# Reading an antibody interface with a Salipaludibacillus FHA domain-containing protein

The target was an FHA domain-containing protein from Salipaludibacillus, possibly a single domain of it. Its binding site combined strands, loops and parts of helices, with aromatic side chains set among charged ones. The binder was an antibody Fv with a heavy chain (HC) and a light chain (LC). All structures and binding effects described here were computed, not measured.

Target sequence: MGLDMYLIKKDLVEPDQISNEHVVLYWRKANQIHHWFVTNIQEGVDECGMFEVTFQDLTKLYHCCRSVLRQNERAPYLLPTKEGFFFGSTEYDQYFFYEIKRTKVELRNLLATFDFNKEKLYYTSWW

Starting design: VH: QVQLVQSGAEVKKPGASVKLSCKASGFTGLNNRDSWVRQAPGQGLEWMGEINANFGIINYAQKFQGRVTITADTSTSTAYMELSSLRSEDTAVYYCAREEKSMRLIRGRLYEEYSGSWGQGTLVTVSS VL: DIQMTQSPSSLSASVGDKVTITCHASQGIGKELAWYQQKPGKAPKPLIYAASTLHSGVPSRFSGGGSGADYTLTISSLQPEDFATYYCQQEYGITYTFGQGTKVEIK

The predicted pose of the binder on its target:
């Protein structure tokens, strides 16, 4: 049990199952990242739906991560933690910054390799 | 549902390393988390670390950072734990535990189902 | 890592007794707490997750509660099969630390 977060590509023709090839990125209990998606992509509605994300959207998140890593004191400002049922720790500690660094690296790879003209990405979560 | 079978008991000298295995059989989830927990004789449970091999996520308890290495081979559904620089206080039963998740999209909503199990334990004895 | 402290370390009780075990976390953990039962020579058995939700097949005499940093496991009427050691575990942080355990003995 716990906050699971996914970027999924949409060419799912079967309604029942998701395979590894559909999942582009995964986070567990990265509540600051989930909060960013809820605020910036989901219009403030925290639900387990599927919400399209664009190249521009992910570029914004990438730069937020980069800014926080350059100036750690900006973390509560740019990527505030969010309390929630099973959302994990809200401390701005070494684990918080490790997750931000991982997210930055993964997003850079995704932005360089994913063809947004041929496929769409969706943010979804389970909590 | 999923059964976890661990490698056999080991006897080691102080300063050596040990590498234990935990093989899962049966159901194979998309999002799996393998954990290692140990228990010294007459003592409580101690969480050592975890791996999600599908997504490359590894976390270690602070006490074991630098001595423990957790890996996995997804092709054989086997997780491994290696503990180095063994001491007599590392004598314990070592358990693996697995949480498997499957995911479905129904009318644009994500649903998760999970199952979990524990291995039988592996005794590691570090004799002086 | 978040430290978990159980009380008592052990207790003696008779069949039919109400037993309460407490677990204190070094910080608030938002009800991300599990309880396990372990009998000698066996792997731990999950009892409760999310502080108060029973795992499937767990008898209704088991209950959990609490919030913030303080949690309880209660057995309303102790049965012979309940003599075991009980552990809490937090799942709030990145590391999933256990309490030191509470041994429930027959007396």

Binder residues carry an HC or LC label, and unlabelled residues belong to the target. Numbering is sequential along each chain and follows no antibody scheme.

In the starting model, the long CDR-H3 loop lay across Tyr6, Ile18, Met50 and Trp126, while CDR-H1 and CDR-H2 met around Tyr26. The light chain engaged Arg28, Lys29 and the loop from Phe86 to Thr90. Each mutant was made from the best design so far and compared with it.

## 1. LC Y92F

LC Tyr92, in CDR-L3, rested against Gly88 and Ser89 and hydrogen-bonded to the backbones of Ser89 and Thr90. The swap to phenylalanine removed its hydroxyl.

Predicted binding was essentially unchanged, and the starting design stayed. The ring still lay on Gly88 and Ser89 without the hydrogen bonds, suggesting that they had added little.

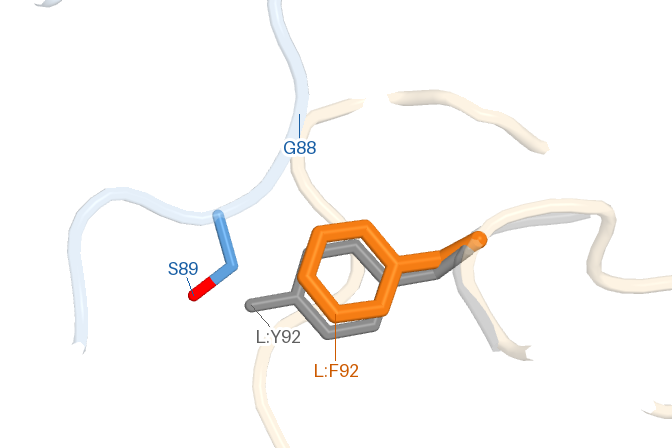
LC Y92F beside Gly88 and Ser89, with the old binder overlaid on the new pose, the old side chain gray, the new one orange and target residues blue. Only one of the repeated predictions is pictured each time, with dashes for its possible hydrogen bonds; the description keeps to bonds found in a majority of the models.

## 2. HC N31S / LC E32S

Serine replaced both HC Asn31 in CDR-H1 and LC Glu32 in CDR-L1. The asparagine had hydrogen-bonded to Tyr6 and touched Tyr26. The glutamate had formed a salt bridge with Lys29, leaned on Phe86 and bonded to the backbones of Phe87 and Gly88.

The calculation showed no clear preference, so neither swap was kept. The pose shifted, HC Ser31 only grazed the target, and HC Leu110 lost contacts. LC Ser32 stayed against Phe86 and bonded to its backbone, which may have helped offset the missing salt bridge.

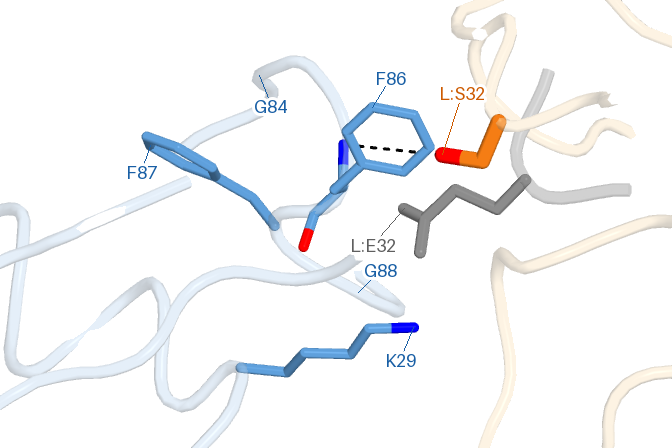
LC E32S with Lys29, Gly84, Phe86, Phe87 and Gly88.

## 3. LC I94D

LC Ile94, in CDR-L3, sat against the helix residue Tyr95 and was changed to aspartate.

Predicted binding was weaker. The aspartate scarcely reached Tyr95, and HC Leu110 again lost contacts. A short, charged side chain was probably a poor substitute for a hydrocarbon surface beside this aromatic ring.

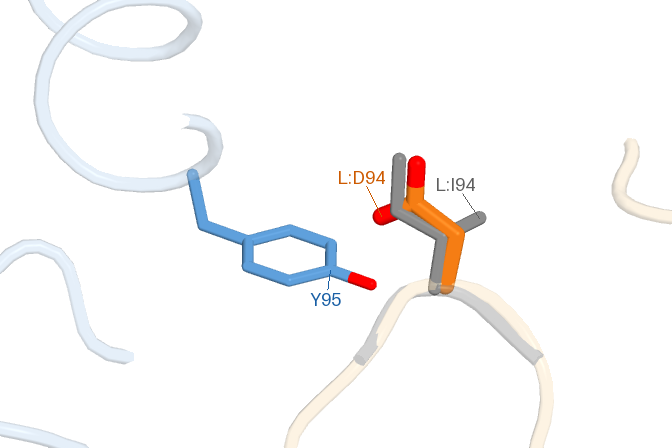
LC I94D beside Tyr95, with the old binder overlaid on the new pose.

## 4. LC G30N

LC Gly30, in CDR-L1, had no consistent contact with the target. Asparagine gave the position a polar side chain.

The calculation favored this mutant, which became the best design so far. LC Asn30 hydrogen-bonded to the backbone of Gly84. The amide seems to have extended the light chain's hold on this loop without sacrificing an existing contact.

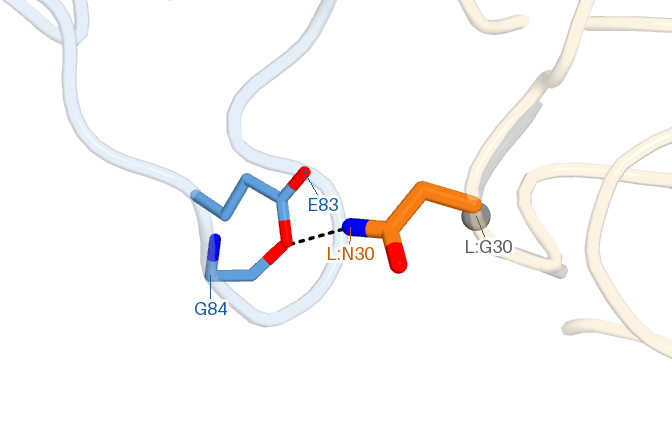
LC G30N near Glu83 and Gly84.

## 5. HC I57R

HC Ile57, in CDR-H2, lay against Tyr26. It was swapped for the longer, positively charged arginine.

The result was a predicted gain, and the swap was carried forward with LC G30N. HC Arg57 hydrogen-bonded to the Tyr26 backbone, formed a salt bridge with Glu106 and lay against Arg102. Elsewhere, HC Asn31 gained a bond to Asp4, and LC Tyr92 to Thr90. Arginine's reach and hydrogen-bond donors apparently outweighed any repulsion from Arg102.

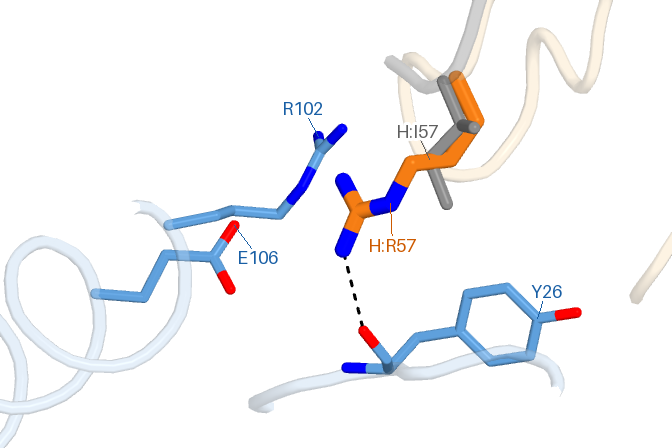
HC I57R with Tyr26, Arg102 and Glu106.

## 6. HC L105R

Arginine was next placed in CDR-H3, where HC Leu105 touched Lys10 and Met50.

This mutant was disfavored by the calculation. HC Arg105 bonded to the Leu12 backbone but gave up the leucine's packing, and the backbone bond between HC Gly108 and Met50 disappeared. Replacing a nonpolar contact with a charge probably unsettled the neighboring stretch of the loop.

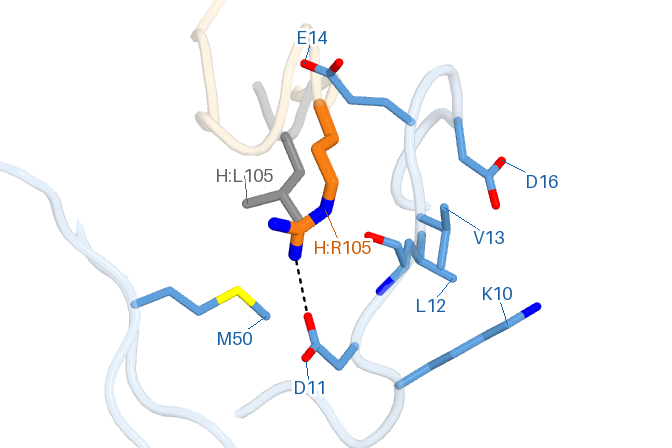
HC L105R among Lys10, Leu12, Glu14, Asp16 and Met50.

## 7. HC F55Y

HC Phe55, in CDR-H2, nestled against Tyr6, Val23 and Tyr26. Tyrosine added a hydroxyl to its ring.

A predicted loss followed. The ring kept Val23 and Tyr26 but left Tyr6, while HC Leu110 lost Thr124 and LC Tyr96 lost its bond to Arg28. The hydroxyl found no hydrogen-bond partner on the target, so the cost may have come from placing it against a largely nonpolar patch.

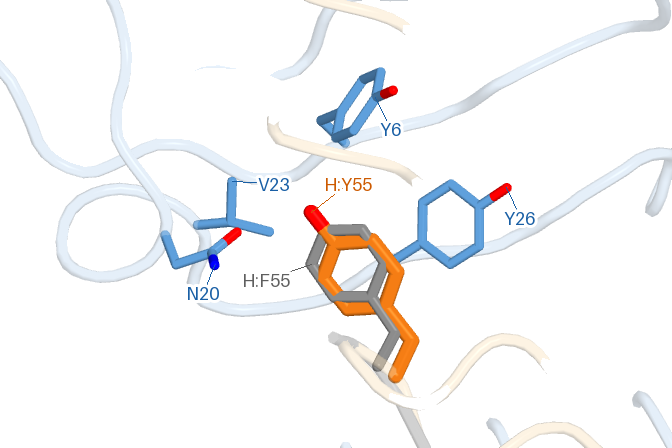
HC F55Y with Tyr6, Asn20, Val23 and Tyr26.

## 8. HC N52V / LC E91Y

Valine replaced HC Asn52 in CDR-H2, which only brushed Tyr26. Tyrosine replaced LC Glu91 in CDR-L3, which touched Phe86 and bonded through its own backbone to Lys29.

Together they weakened predicted binding. HC Val52 settled against Tyr26, and LC Tyr91 kept the glutamate's contacts, so the local picture did not explain the result. Contacts were lost elsewhere, including that of LC Ala50 with Phe85, but neither swap could be singled out.

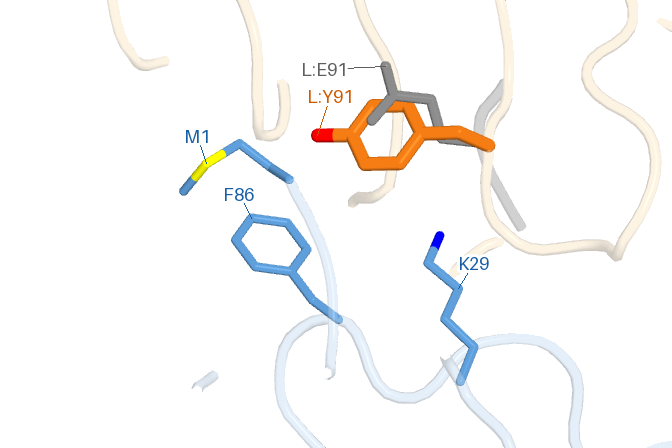
LC E91Y with Met1, Lys29 and Phe86.

## 9. HC N31Y/G108T

HC Asn31, by now hydrogen-bonded to Asp4, Tyr6 and Tyr26, became tyrosine. HC Gly108 in CDR-H3, paired backbone to backbone with Met50, became threonine.

The predicted loss was large. HC Tyr31 made no lasting target contact, HC Thr108 kept the backbone bond, and LC Tyr96 lost its bond to Arg28. The ring may have been too bulky for the asparagine's niche, or threonine may have strained a loop shape suited to glycine. The pair could not separate these explanations.

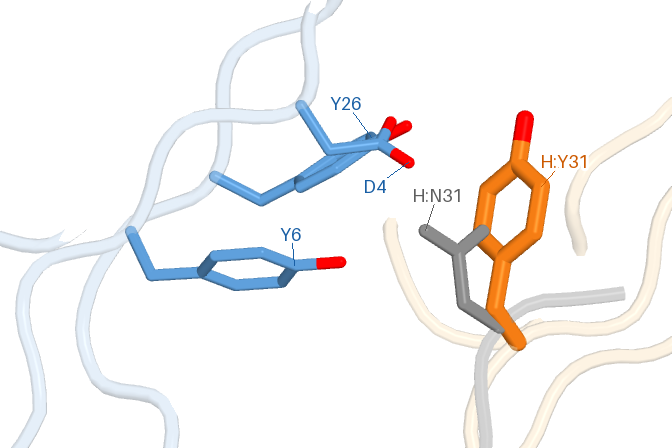
HC N31Y with Asp4, Tyr6 and Tyr26.

## 10. HC L30F/R104Y

Phenylalanine replaced HC Leu30 in CDR-H1, which rested on Ser19 and Asn20. Tyrosine replaced HC Arg104 in CDR-H3, which made only glancing contact with Asp16.

Predicted binding was stronger, and both swaps joined the best design so far. HC Phe30 kept the leucine's partners and reached Val23, while HC Tyr104 lay against Gln17. HC Asn54 gained a bond to Asn20, though HC Asn31 lost its bond to Asp4. The broad rings plausibly covered this stretch more fully, but their separate contributions remained unknown.

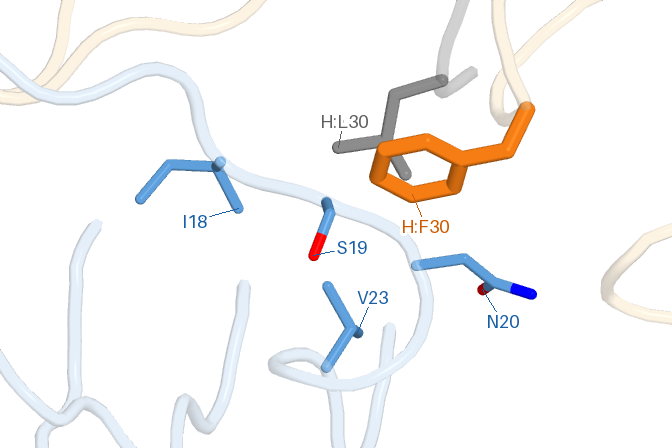
HC L30F with Ile18, Ser19, Asn20 and Val23.

## 11. HC Y104R/L105S

HC Tyr104, lying on Gln17, was returned to arginine. Serine replaced HC Leu105, which now touched Lys10, Glu14, Ile18 and Met50 and shared a backbone bond with Asp16.

The calculation disfavored the pair. HC Arg104 still touched Gln17. HC Ser105 kept the backbone bond but exchanged the leucine's packing for contact with Leu12, and HC Gly108 lost its bond to Met50. The resemblance to mutant 6 pointed toward the missing leucine, although the reversion could also have contributed.

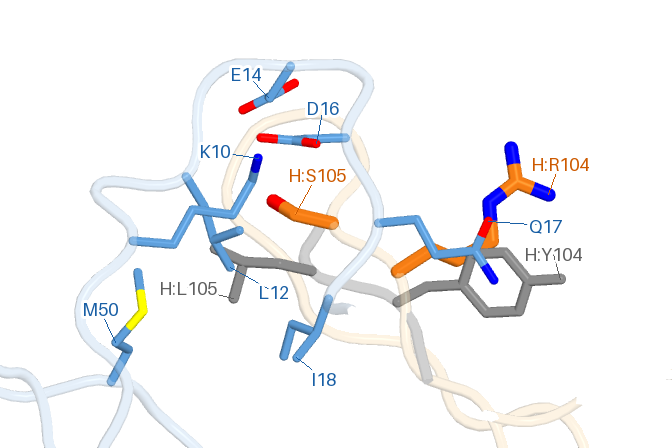
HC Y104R/L105S with Lys10, Leu12, Glu14, Asp16, Gln17, Ile18 and Met50.

## 12. LC E32F

LC Glu32 paired with the charge of Lys29, touched Phe86 and bonded to the Gly88 backbone. Here it became phenylalanine.

Predicted binding was far weaker. The ring touched the same residues but made no polar bonds, and the backbone bond between LC Tyr92 and Ser89 was among the contacts lost. Because serine had been tolerated in mutant 2, the missing salt bridge alone was an unlikely cause. More probably, a bulky nonpolar ring crowded polar groups that it could not satisfy.

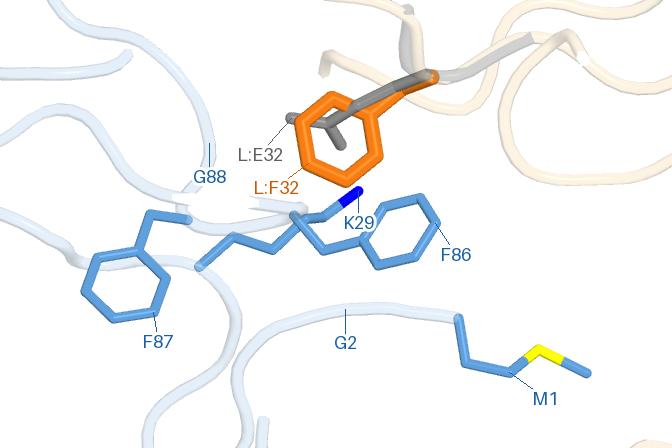
LC E32F near Lys29, Phe86, Phe87 and Gly88, with the old binder overlaid on the new pose.

## 13. HC N31E / LC Y92N

Glutamate replaced HC Asn31, which bonded to Tyr6 and touched Tyr26. Asparagine replaced LC Tyr92, which lay along Gly88, Ser89 and Thr90.

This combination gave a predicted loss. HC Glu31 lost the asparagine's contacts and sat near the negative charge of Asp4, and HC Met103 lost its backbone bond with Ile18. LC Asn92 kept most of the tyrosine's contacts and bonded to the Gly88 backbone. Repulsion from Asp4 seemed the likelier cause, though neither swap was tested alone.

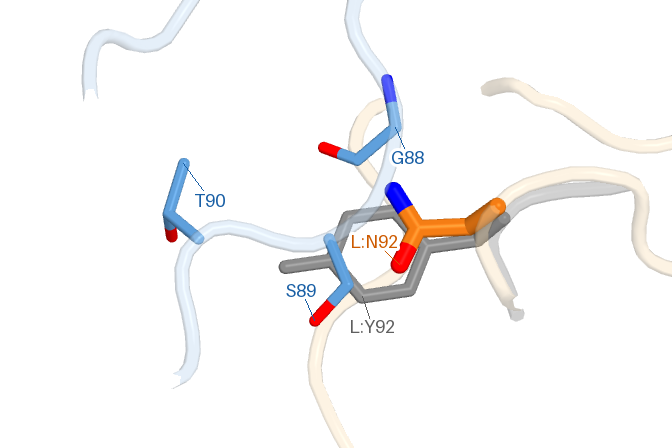
LC Y92N with Gly88, Ser89 and Thr90.

## 14. HC L110G

HC Leu110, in CDR-H3, fitted against the strand residues Tyr6, Thr124, Ser125 and Trp126 and shared a backbone bond with Cys48. Glycine removed its side chain.

The swap weakened predicted binding. Only the backbone bond survived at this position, and neighboring HC Tyr111 lost contact with Trp126. The leucine probably helped seat the loop on the strands.

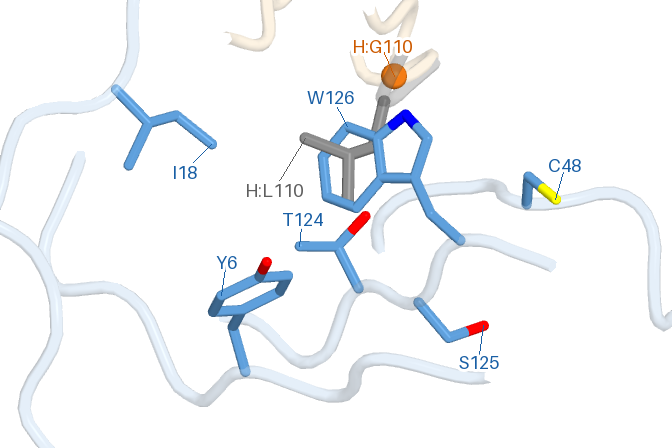
HC L110G with Tyr6, Cys48, Thr124, Ser125 and Trp126.

## 15. HC L110K

The same HC Leu110, with its contacts to Tyr6, Cys48 and the strand from Thr124 to Trp126, was swapped for lysine.

Lysine was also disfavored by the calculation. It touched Cys48 and Trp126 and hydrogen-bonded to Thr124 and the backbones of Cys48, Gly49 and Ser125. However, it left Tyr6, and HC Gly108 and HC Arg109 lost their bonds to Met50 and Glu47. The new bonds presumably did not repay the lost packing and the cost of drawing a charge out of water.

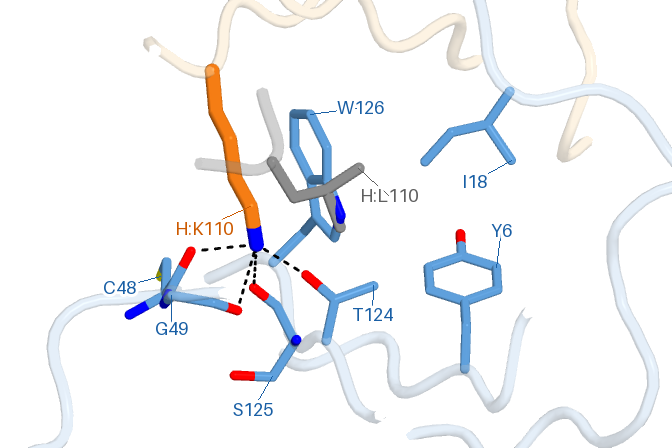
HC L110K with Tyr6, Cys48, Gly49, Thr124, Ser125 and Trp126.

## What the predictions favored

The best design overall was mutant 10, carrying HC L30F/I57R/R104Y and LC G30N. Its predicted binding was far stronger than that of the starting design, and its interface was modelled with confidence.

Final design: VH: QVQLVQSGAEVKKPGASVKLSCKASGFTGFNNRDSWVRQAPGQGLEWMGEINANFGRINYAQKFQGRVTITADTSTSTAYMELSSLRSEDTAVYYCAREEKSMYLIRGRLYEEYSGSWGQGTLVTVSS VL: DIQMTQSPSSLSASVGDKVTITCHASQGINKELAWYQQKPGKAPKPLIYAASTLHSGVPSRFSGGGSGADYTLTISSLQPEDFATYYCQQEYGITYTFGQGTKVEIK

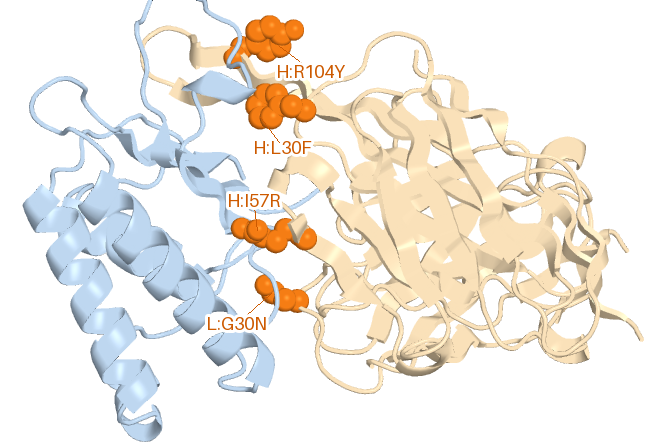
The whole final complex, with the target pale blue, the binder pale orange and side chains that differ from the start as orange spheres.

In the heavy chain, the predictions favored nonpolar packing: leucine at HC 105 against Ile18 and Met50, leucine at HC 110 against Tyr6 and Trp126, and phenylalanine at HC 55 against Val23 and Tyr26. Backbone hydrogen bonds along CDR-H3 accompanied this packing. Arginine was preferred at HC 57, where its bond to the Tyr26 backbone persisted in the final model although the Glu106 salt bridge did not. Aromatic rings at HC 30 and HC 104 were favored as a pair, and a small, neutral polar residue appeared to suit HC 31.

In the light chain, the predictions favored asparagine at LC 30 and a polar residue at LC 32 to meet the backbone from Gly84 to Gly88, with isoleucine at LC 94 against Tyr95. The hydroxyl at LC 92 was dispensable.

The calculations argued against charged or very small replacements for the CDR-H3 leucines, a hydroxyl at HC 55, aspartate at LC 94 and especially a nonpolar ring at LC 32. Paired swaps also cautioned against bulk or negative charge at HC 31. Overall, they favored adding contacts while leaving the central nonpolar packing intact.